The target is an SMI1/KNR4 family protein from Polyangia, possibly a single domain of it: MAKNRIYAACEAMDDDFNFFRGGPPGAAAIAALEAELGRPLPPGHRELVAAAGCVAVVANDKVWPAPQAYEIRPRWQMIRGLELFGVAPSGHPLELAGKRAELVELTEDEDLIPLGKVIGVNRWLCADVDGDVQWWEQDEGAFVDGVVEAVEEFLDQLAKDKQKIKKEGVQRS

The starting design is a 68-residue minibinder: SEEEAIELVKAVLEQFDELFRSGGTTEEALEVFNKGVKRLKELVSPSVASRYKDQLTIRLFNNGLLRR

The predicted pose of the binder on its target:
Amino acid sequence: MAKNRIYAACEAMDDDFNFFRGGPPGAAAIAALEAELGRPLPPGHRELVAAAGCVAVVANDKVWPAPQAYEIRPRWQMIRGLELFGVAPSGHPLELAGKRAELVELTEDEDLIPLGKVIGVNRWLCADVDGDVQWWEQDEGAFVDGVVEAVEEFLDQLAKDKQKIKKEGVQRS
Amino acid sequence: SEEEAIELVKAVLEQFDELFRSGGTTEEALEVFNKGVKRLKELVSPSVASRYKDQLTIRLFNNGLLRR
């Protein structure tokens, strides 16, 4: 597990985040997923799935109380983590194949592959038919250099936002 | 309606807490989660449902109910 950059970035988050790992699948399960999608997972993401199946990094509610889903706060305060989809049991919240229908409902684009989602906002990491990776939110995509770059940048910002909350805001107990 | 969705989210979160306290299984937690998400999608639009689903997902990951 130690050589995957995405896995390492997730693991490097401090103890105020929970790092969920699904567990490495067999090569047959990855091949079956790619066959179902009709194309390969992008570089970086495929290696993550091989190493861990699927992952999530989630702010711990006991340390970082989440805003209620119906509250309106600055966007960075609504963001609680990152899901990276892959191989998981049917119905599991990180099962990639189960996310396709939801993404189609949001994007009206049947060809996007859901790679991940930001927890707290409707921002998705996706791959298009050309294999290009983008953050997608509402009706707009923003291309990124790749899955590794997008995840590293996101997790770095998430860690900074935690420090900002500790400095400026939430007085607890 | 959105009011119904809020009450559903509260009820599902309470069910997760009870499963955690009682030593419930991952399979039981997933059943509660997926039934809740299905009902949520009947009550609000897809984008609103996605936001409220995130509250359920946070609790699942933080409670450890998705342990292998």
């Amino acid at each position: 597990m130690a050589k995957n950059r995405i896995y390492a970035a997730c693991e490097a988050m401090d103890d105020d985040f929970n790092f969920f790992r699904g567990g490495p699948p067999g090569a047959a399960a990855i091949a079956a997923l790619e066959a179902e999608l009709g194309r390969p997972l992008p570089p970086g993401h495929r290696e993550l799935v091989a190493a861990a199946g699927c992952v999530a990094v989630v702010a711990n509610d006991k340390v970082w109380p989440a805003p209620q889903a119906y509250e309106i706060r600055p966007r960075w305060q609504m963001i609680r983590g990152l899901e990276l989809f892959g191989v998981a049991p049917s119905g599991h919240p990180l099962e990639l194949a189960g996310k396709r229908a939801e993404l189609v409902e949001l994007t009206e684009d049947e060809d996007l592959i859901p790679l991940g989602k930001v927890i707290g906002v409707n921002r998705w990491l996706c791959a298009d038919v050309d294999g290009d990776v983008q953050w997608w939110e509402q009706d707009e995509g923003a291309f990124v250099d790749g899955v590794v770059e997008a995840v590293e940048e996101f997790l770095d910002q998430l860690a900074k936002d935690k420090q900002k909350i500790k400095k400026e805001g939430v007085q607890r107990s | 309606s959105e009011e119904e969705a809020i009450e559903l989210v509260k009820a599902v979160l309470e069910q997760f807490d009870e499963l955690f306290r009682s030593g419930g299984t991952t399979e039981e937690a997933l059943e509660v989660f997926n039934k809740g998400v299905k009902r949520l999608k009947e009550l609000v639009s897809p984008s609103v449902a996605s936001r409220y689903k995130d509250q359920l997902t946070i609790r699942l990951f933080n409670n450890g109910l998705l342990r292998r």

The site spans a largely nonpolar patch of the target (F20, V58, P93), a loop carrying A69 and Y70, and a more polar region around E102, K117 and N122. The binder meets it mainly through its third helix. Each round makes substitutions in the template, the best binder so far, and is compared with it. All structures and outcomes here are computed predictions, with no affinity measurements behind them.

## Round 1: R51→G

Does the binder need R51, a helix 3 residue that only grazes the target's A69?

Replacing it with glycine is predicted to weaken binding. G51 makes no lasting contact, and the binder's Q55 loses its hydrogen bond to the backbone of target P67. Glycine favors flexibility, so it may loosen the helix that carries much of the interface.

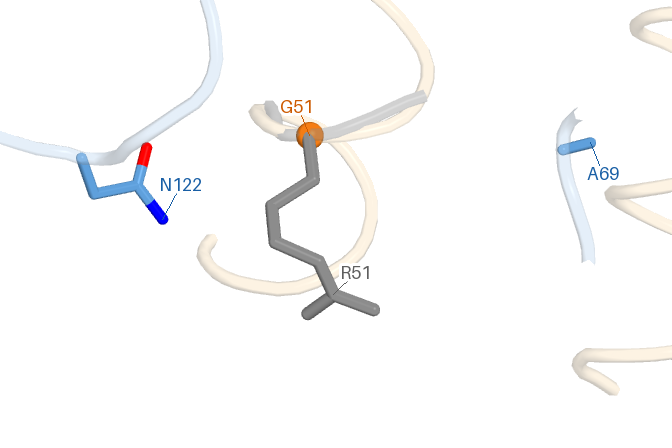
R51→G near target A69 and N122, with the old side chain in gray, the new one in orange and target residues in blue. These views use one predicted model apiece and draw its polar contacts as dashes; the text follows the consensus of the predictions, so the two can differ.

## Round 2: K53→N

Binder K53 forms a salt bridge with the target's E102 but also lies near its positively charged K99. What happens without that charge?

The substitution is predicted to be neutral, so the template stays. N53 only brushes those residues. Losing an attraction and a repulsion together may roughly cancel out.

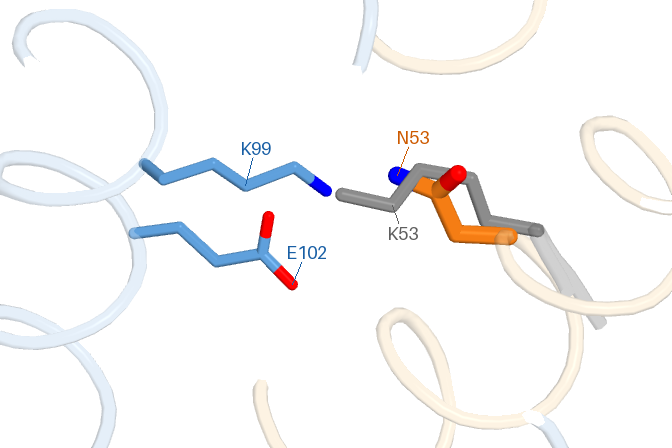
K53→N beside target K99 and E102.

## Round 3: N34→S + K53→L + L66→M

In the binder, N34 hydrogen-bonds to the backbone of target G91, K53 pairs with target E102, and L66 rests on target F20. Can all three be exchanged?

This variant is less likely to bind, by the model. S34 loses hold of the target and L53 hardly reaches E102, while M66 keeps F20 and adds target H92. The lost backbone bond is a plausible cause, but no substitution is isolated.

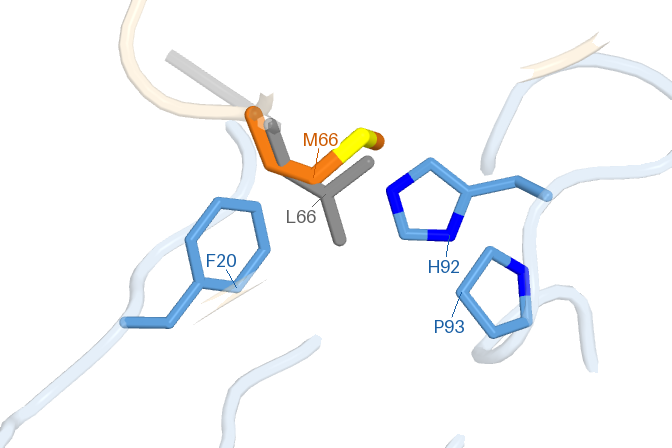
L66→M with target F20, H92 and P93.

## Round 4: R51→G + D54→A + R59→Y

Binder D54 makes a salt bridge to the target's K117, lies against I119 and hydrogen-bonds to the backbone of G120. Binder R51 and R59 merely skim target A69 and D61. How does the trio fare when replaced?

Predicted affinity is far lower, and the model cannot place the binder with confidence. Alanine can make neither of D54's polar interactions, which may matter. However, R51→G is already unfavorable alone, and the tyrosine's part is unknown.

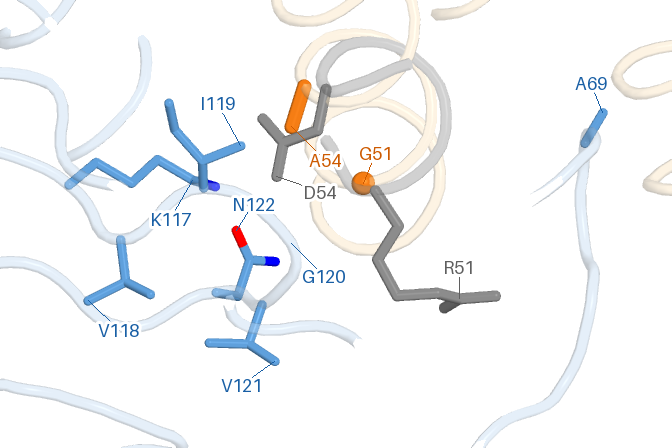
D54→A and R51→G, with target A69 and the stretch from K117 to N122.

## Round 5: F33→M

Can methionine stand in for F33, which sits in binder helix 2 against the target's P93?

The swap is predicted to be deleterious. M33 still meets P93, but its neighbor N34 loses contact with target G91, hydrogen bond included. A flat aromatic ring stacks well against proline and may hold this helix in place better than a flexible chain does.

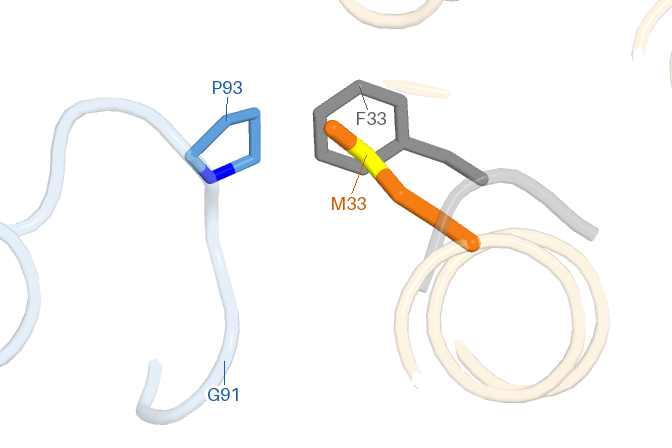
F33→M near target G91 and P93.

## Round 6: Q55→M

Binder Q55 hydrogen-bonds to the backbone of target P67 and leans on A69. Will a nonpolar side chain of similar length serve?

Methionine is predicted to be tolerated, with no gain that would change the template. M55 lies against the target's Q68 and A69, and that packing may make up for the missing hydrogen bond.

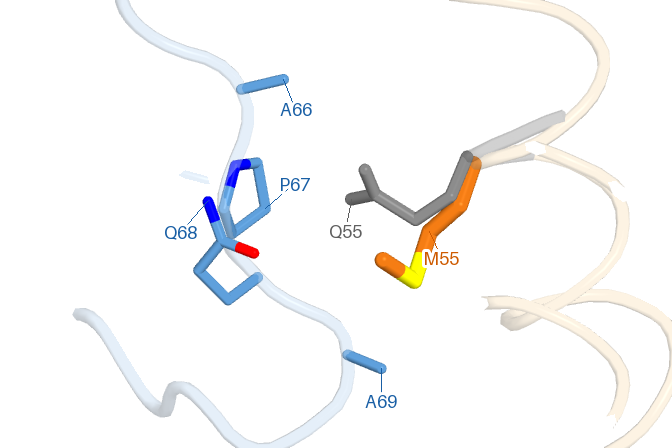
Q55→M along target P67, Q68 and A69.

## Round 7: T57→Y

T57, in binder helix 3, has only slight contact with the target's E83. What does a much larger side chain do here?

Tyrosine is predicted to be severely damaging, and no reliable binding arrangement emerges. With no contacts to read, the likeliest explanation is crowding: the ring may not fit where the helix lies close to the target.

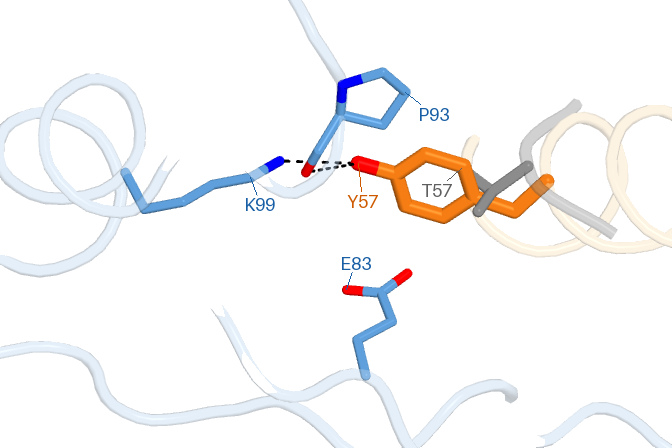
T57→Y among target E83, P93 and K99.

## Round 8: L66→K

Could L66, in the binder's tail, trade its nonpolar contact with target F20 for a charge?

Lysine is predicted to weaken binding sharply. K66 scarcely reaches F20, which binder L65 now contacts, and the binder loses its hydrogen bonds to target N122 and P67. Leucine and methionine both settle against F20, so this spot probably prefers an uncharged, greasy partner.

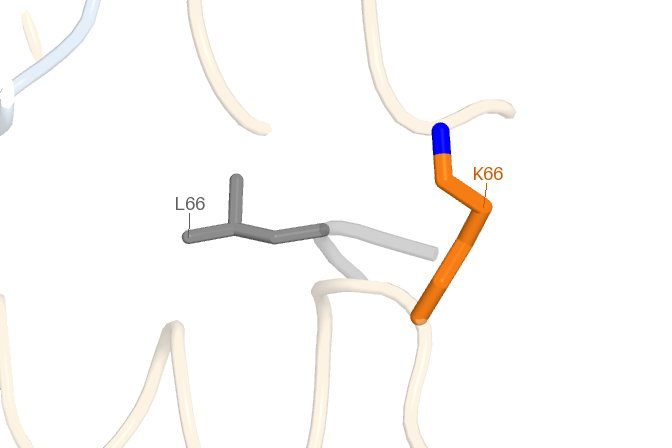
L66→K with the old binder laid onto the new pose, and no target residue close enough to be drawn.

## Round 9: L30→E + R51→E + D54→N

Binder L30 lightly touches the target's G91–P93 loop, R51 grazes target A69, and D54 pairs with target K117. What follows from changing the charge at all three?

The variant is far less likely to bind, by the model, which finds no convincing pose. Asparagine keeps aspartate's shape but cannot form its salt bridge. As in round 4, though, D54 changes alongside R51 and another residue, so the cause remains open.

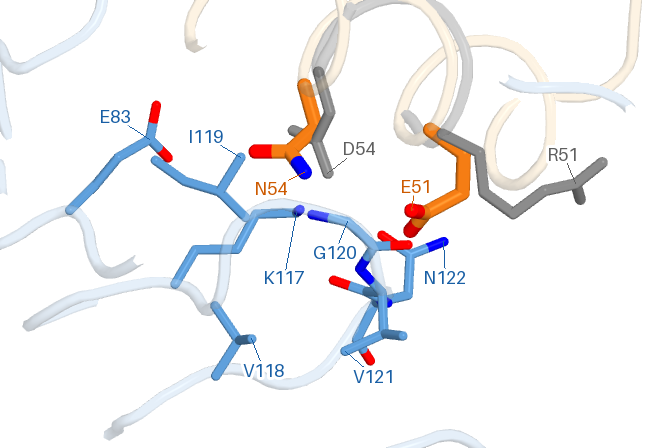
D54→N and R51→E laid onto the earlier design's pose, with target E83 and K117 through N122.

## Round 10: F33→Q + N34→K + S47→A

Binder F33 and N34 hold the target's P93 and G91, while the backbone of S47 hydrogen-bonds to target N122. Can other side chains do these jobs?

Together these substitutions are predicted to be strongly deleterious. A47 keeps the backbone bond, but Q33 has little contact with P93 and K34 has no steady partner. Losing the grip on that loop is the likely cost, in line with rounds 3 and 5.

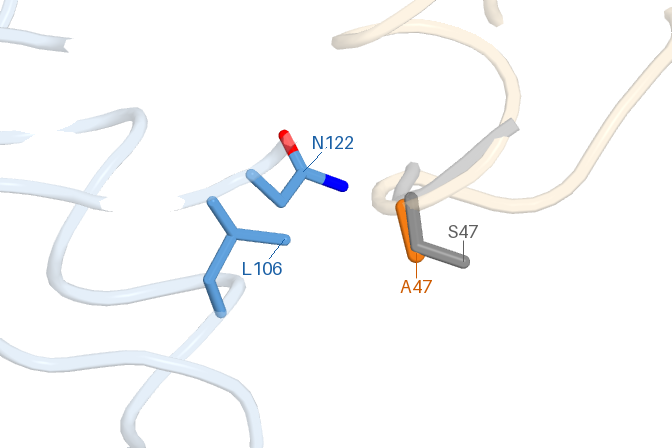
S47→A near target L106 and N122.

## Round 11: K10→E + F61→I + R68→N

Binder F61 fills the patch made by the target's F20, A56, V58 and L94, whereas binder K10 and R68 have no stable contacts. What comes of replacing them together?

The combination is predicted to be advantageous and becomes the template. I61 keeps target F20 and V58, N68 hydrogen-bonds to the backbone of target G22, and E10 just reaches target Y70. Binder T57 now rests on target P93, so the smaller isoleucine may let the helix seat differently. The credit cannot be assigned to any one substitution.

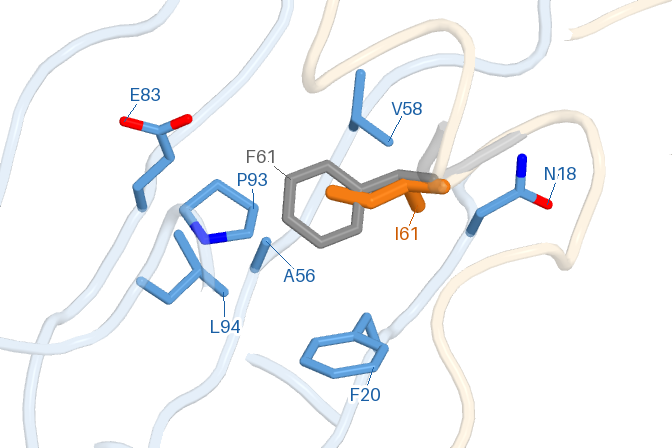
F61→I amid target F20, A56, V58 and L94.

## Round 12: I58→S

In the new template, binder I58 nestles against the target's V58 and I119. What if it becomes small and polar?

Predicted affinity is higher, and serine is carried forward. S58 makes only faint contact with those residues. Elsewhere, binder P46 gains contact with target L106, and binder S50 lets go of target N122. The contacts do not readily explain the gain, though removing bulk may let the helix settle more comfortably.

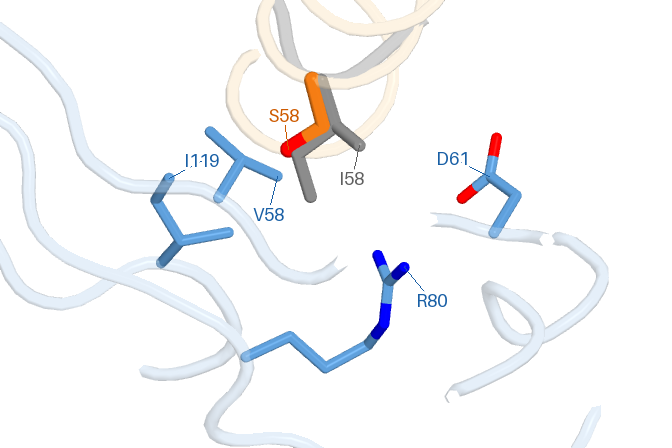
I58→S with target V58, D61, R80 and I119.

## Round 13: I6→F + S50→D + N68→D

Binder I6 lies on the target's A69 and Y70, S50 now hydrogen-bonds to target E102, and N68 bonds to the backbone of target R21 and G22. How do an aromatic ring and two acids compare?

They are predicted to be highly damaging. D50 gains a salt bridge to target K117 but sits near the like-charged E102. F6 keeps only Y70, D68 loses its hold, and binder P46 and S47 lose contacts nearby in helix 3. Repulsion at position 50 may contribute, although it is not tested alone.

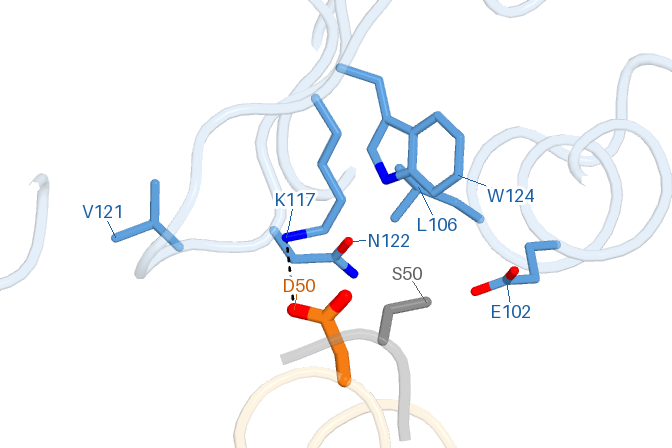
S50→D among target E102, K117 and N122.

## Round 14: S47→A

Binder S47 now hydrogen-bonds to the target's N122 through both backbone and side chain. Does the hydroxyl matter?

Removing it is predicted to be neutral, and the template keeps serine. A47 retains the backbone bond, which may be the useful one. This also points toward positions 33 and 34 as the trouble in round 10.

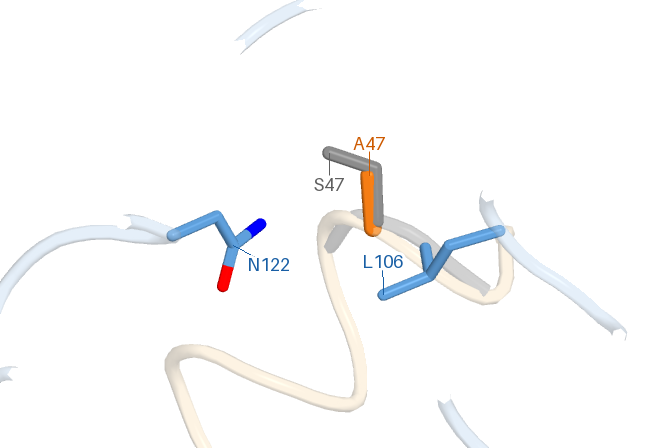
S47→A beside target N122 and L106.

## Round 15: I6→V

Is a shorter side chain enough at I6, where binder helix 1 meets the target's A69 and Y70?

Predicted affinity is about the same, so isoleucine stays. V6 reaches both residues, suggesting that either branched nonpolar side chain covers this spot.

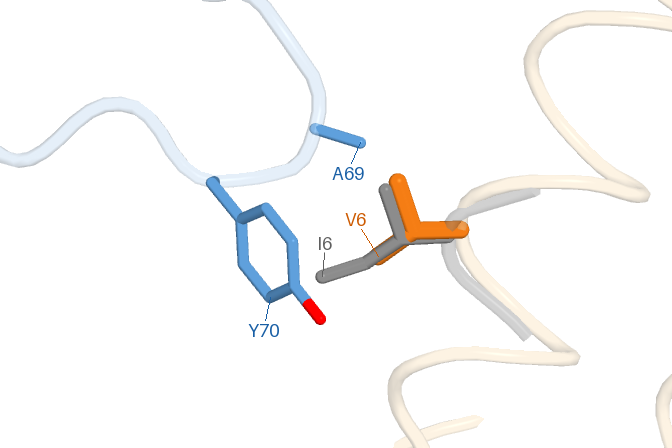
I6→V against target A69 and Y70.

## Round 16: K41→N

K41, in binder helix 2, has a glancing contact with the target's E105. Does its charge count?

Asparagine is predicted to be tolerated, and the template is unchanged. N41 has no lasting partner, while binder S50 regains its bond to target N122. The lysine probably contributes little at this edge of the site.

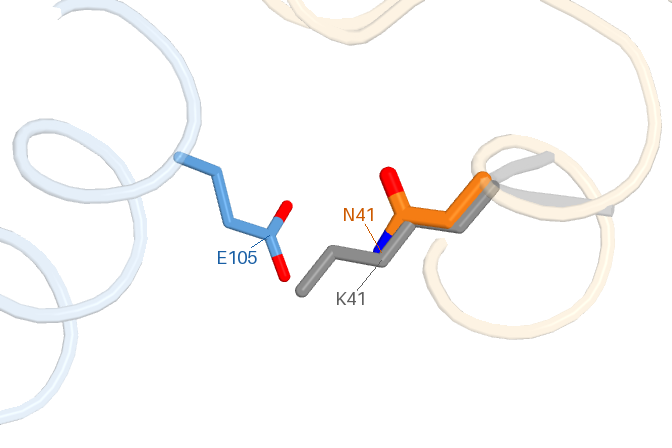
K41→N near target E105.

## Round 17: N68→R

Binder N68 hydrogen-bonds to the backbone of the target's R21 and G22. What does restoring the original arginine do?

By the model, binding is about as likely as before, so asparagine stays. R68 still lies against G22 without those bonds. That hints that the gain in round 11 owes more to F61→I or K10→E, although the template has since changed at position 58.

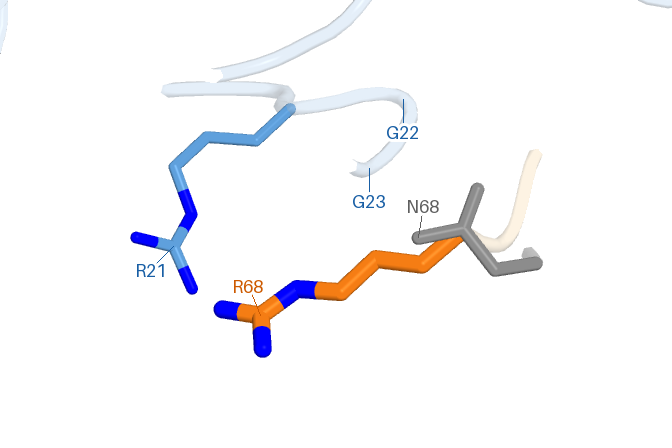
N68→R by target R21, G22 and G23.

## What this target wants

The best design is the template from round 12, carrying K10→E + I58→S + F61→I + R68→N. It is predicted to bind far better than the starting design, with a confidently modelled interface.

Its sequence is: SEEEAIELVEAVLEQFDELFRSGGTTEEALEVFNKGVKRLKELVSPSVASRYKDQLTSRLINNGLLRN

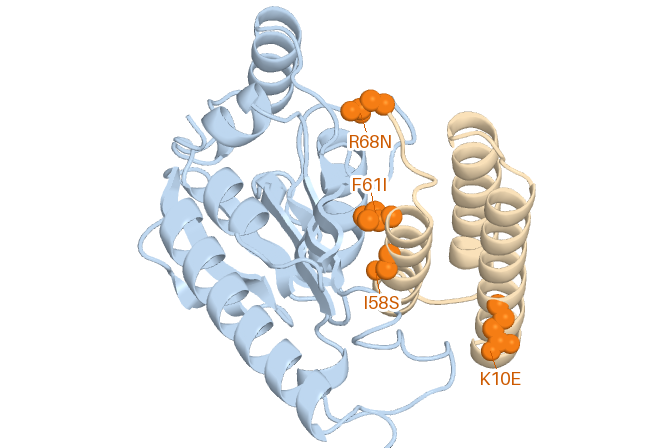
The whole complex, with the target in pale blue, the binder in pale orange and side chains that differ from the start as orange spheres.

The predictions favor a third helix with modest side chains facing the target: threonine over tyrosine at binder position 57, and serine over isoleucine at 58. Nonpolar residues cover the target's F20, with isoleucine at 61 and leucine at 66. On helix 2, the model prefers aromatic F33 against target P93, with N34 beside it bonding to the G91 backbone.

Binder D54, paired with target K117, looks worth keeping, though it is never changed alone. The same caution applies to keeping a neutral hydrogen-bond donor at binder position 50, next to target E102. Binder N62 bonds to target N18, A59 and D61 but is untested.

Binder positions 6, 41, 47, 53, 55 and 68 each accept at least one alternative with little predicted effect. The clearest things to avoid, by the model, are a bulky ring at 57 and lysine at 66, followed by glycine at 51 and methionine at 33.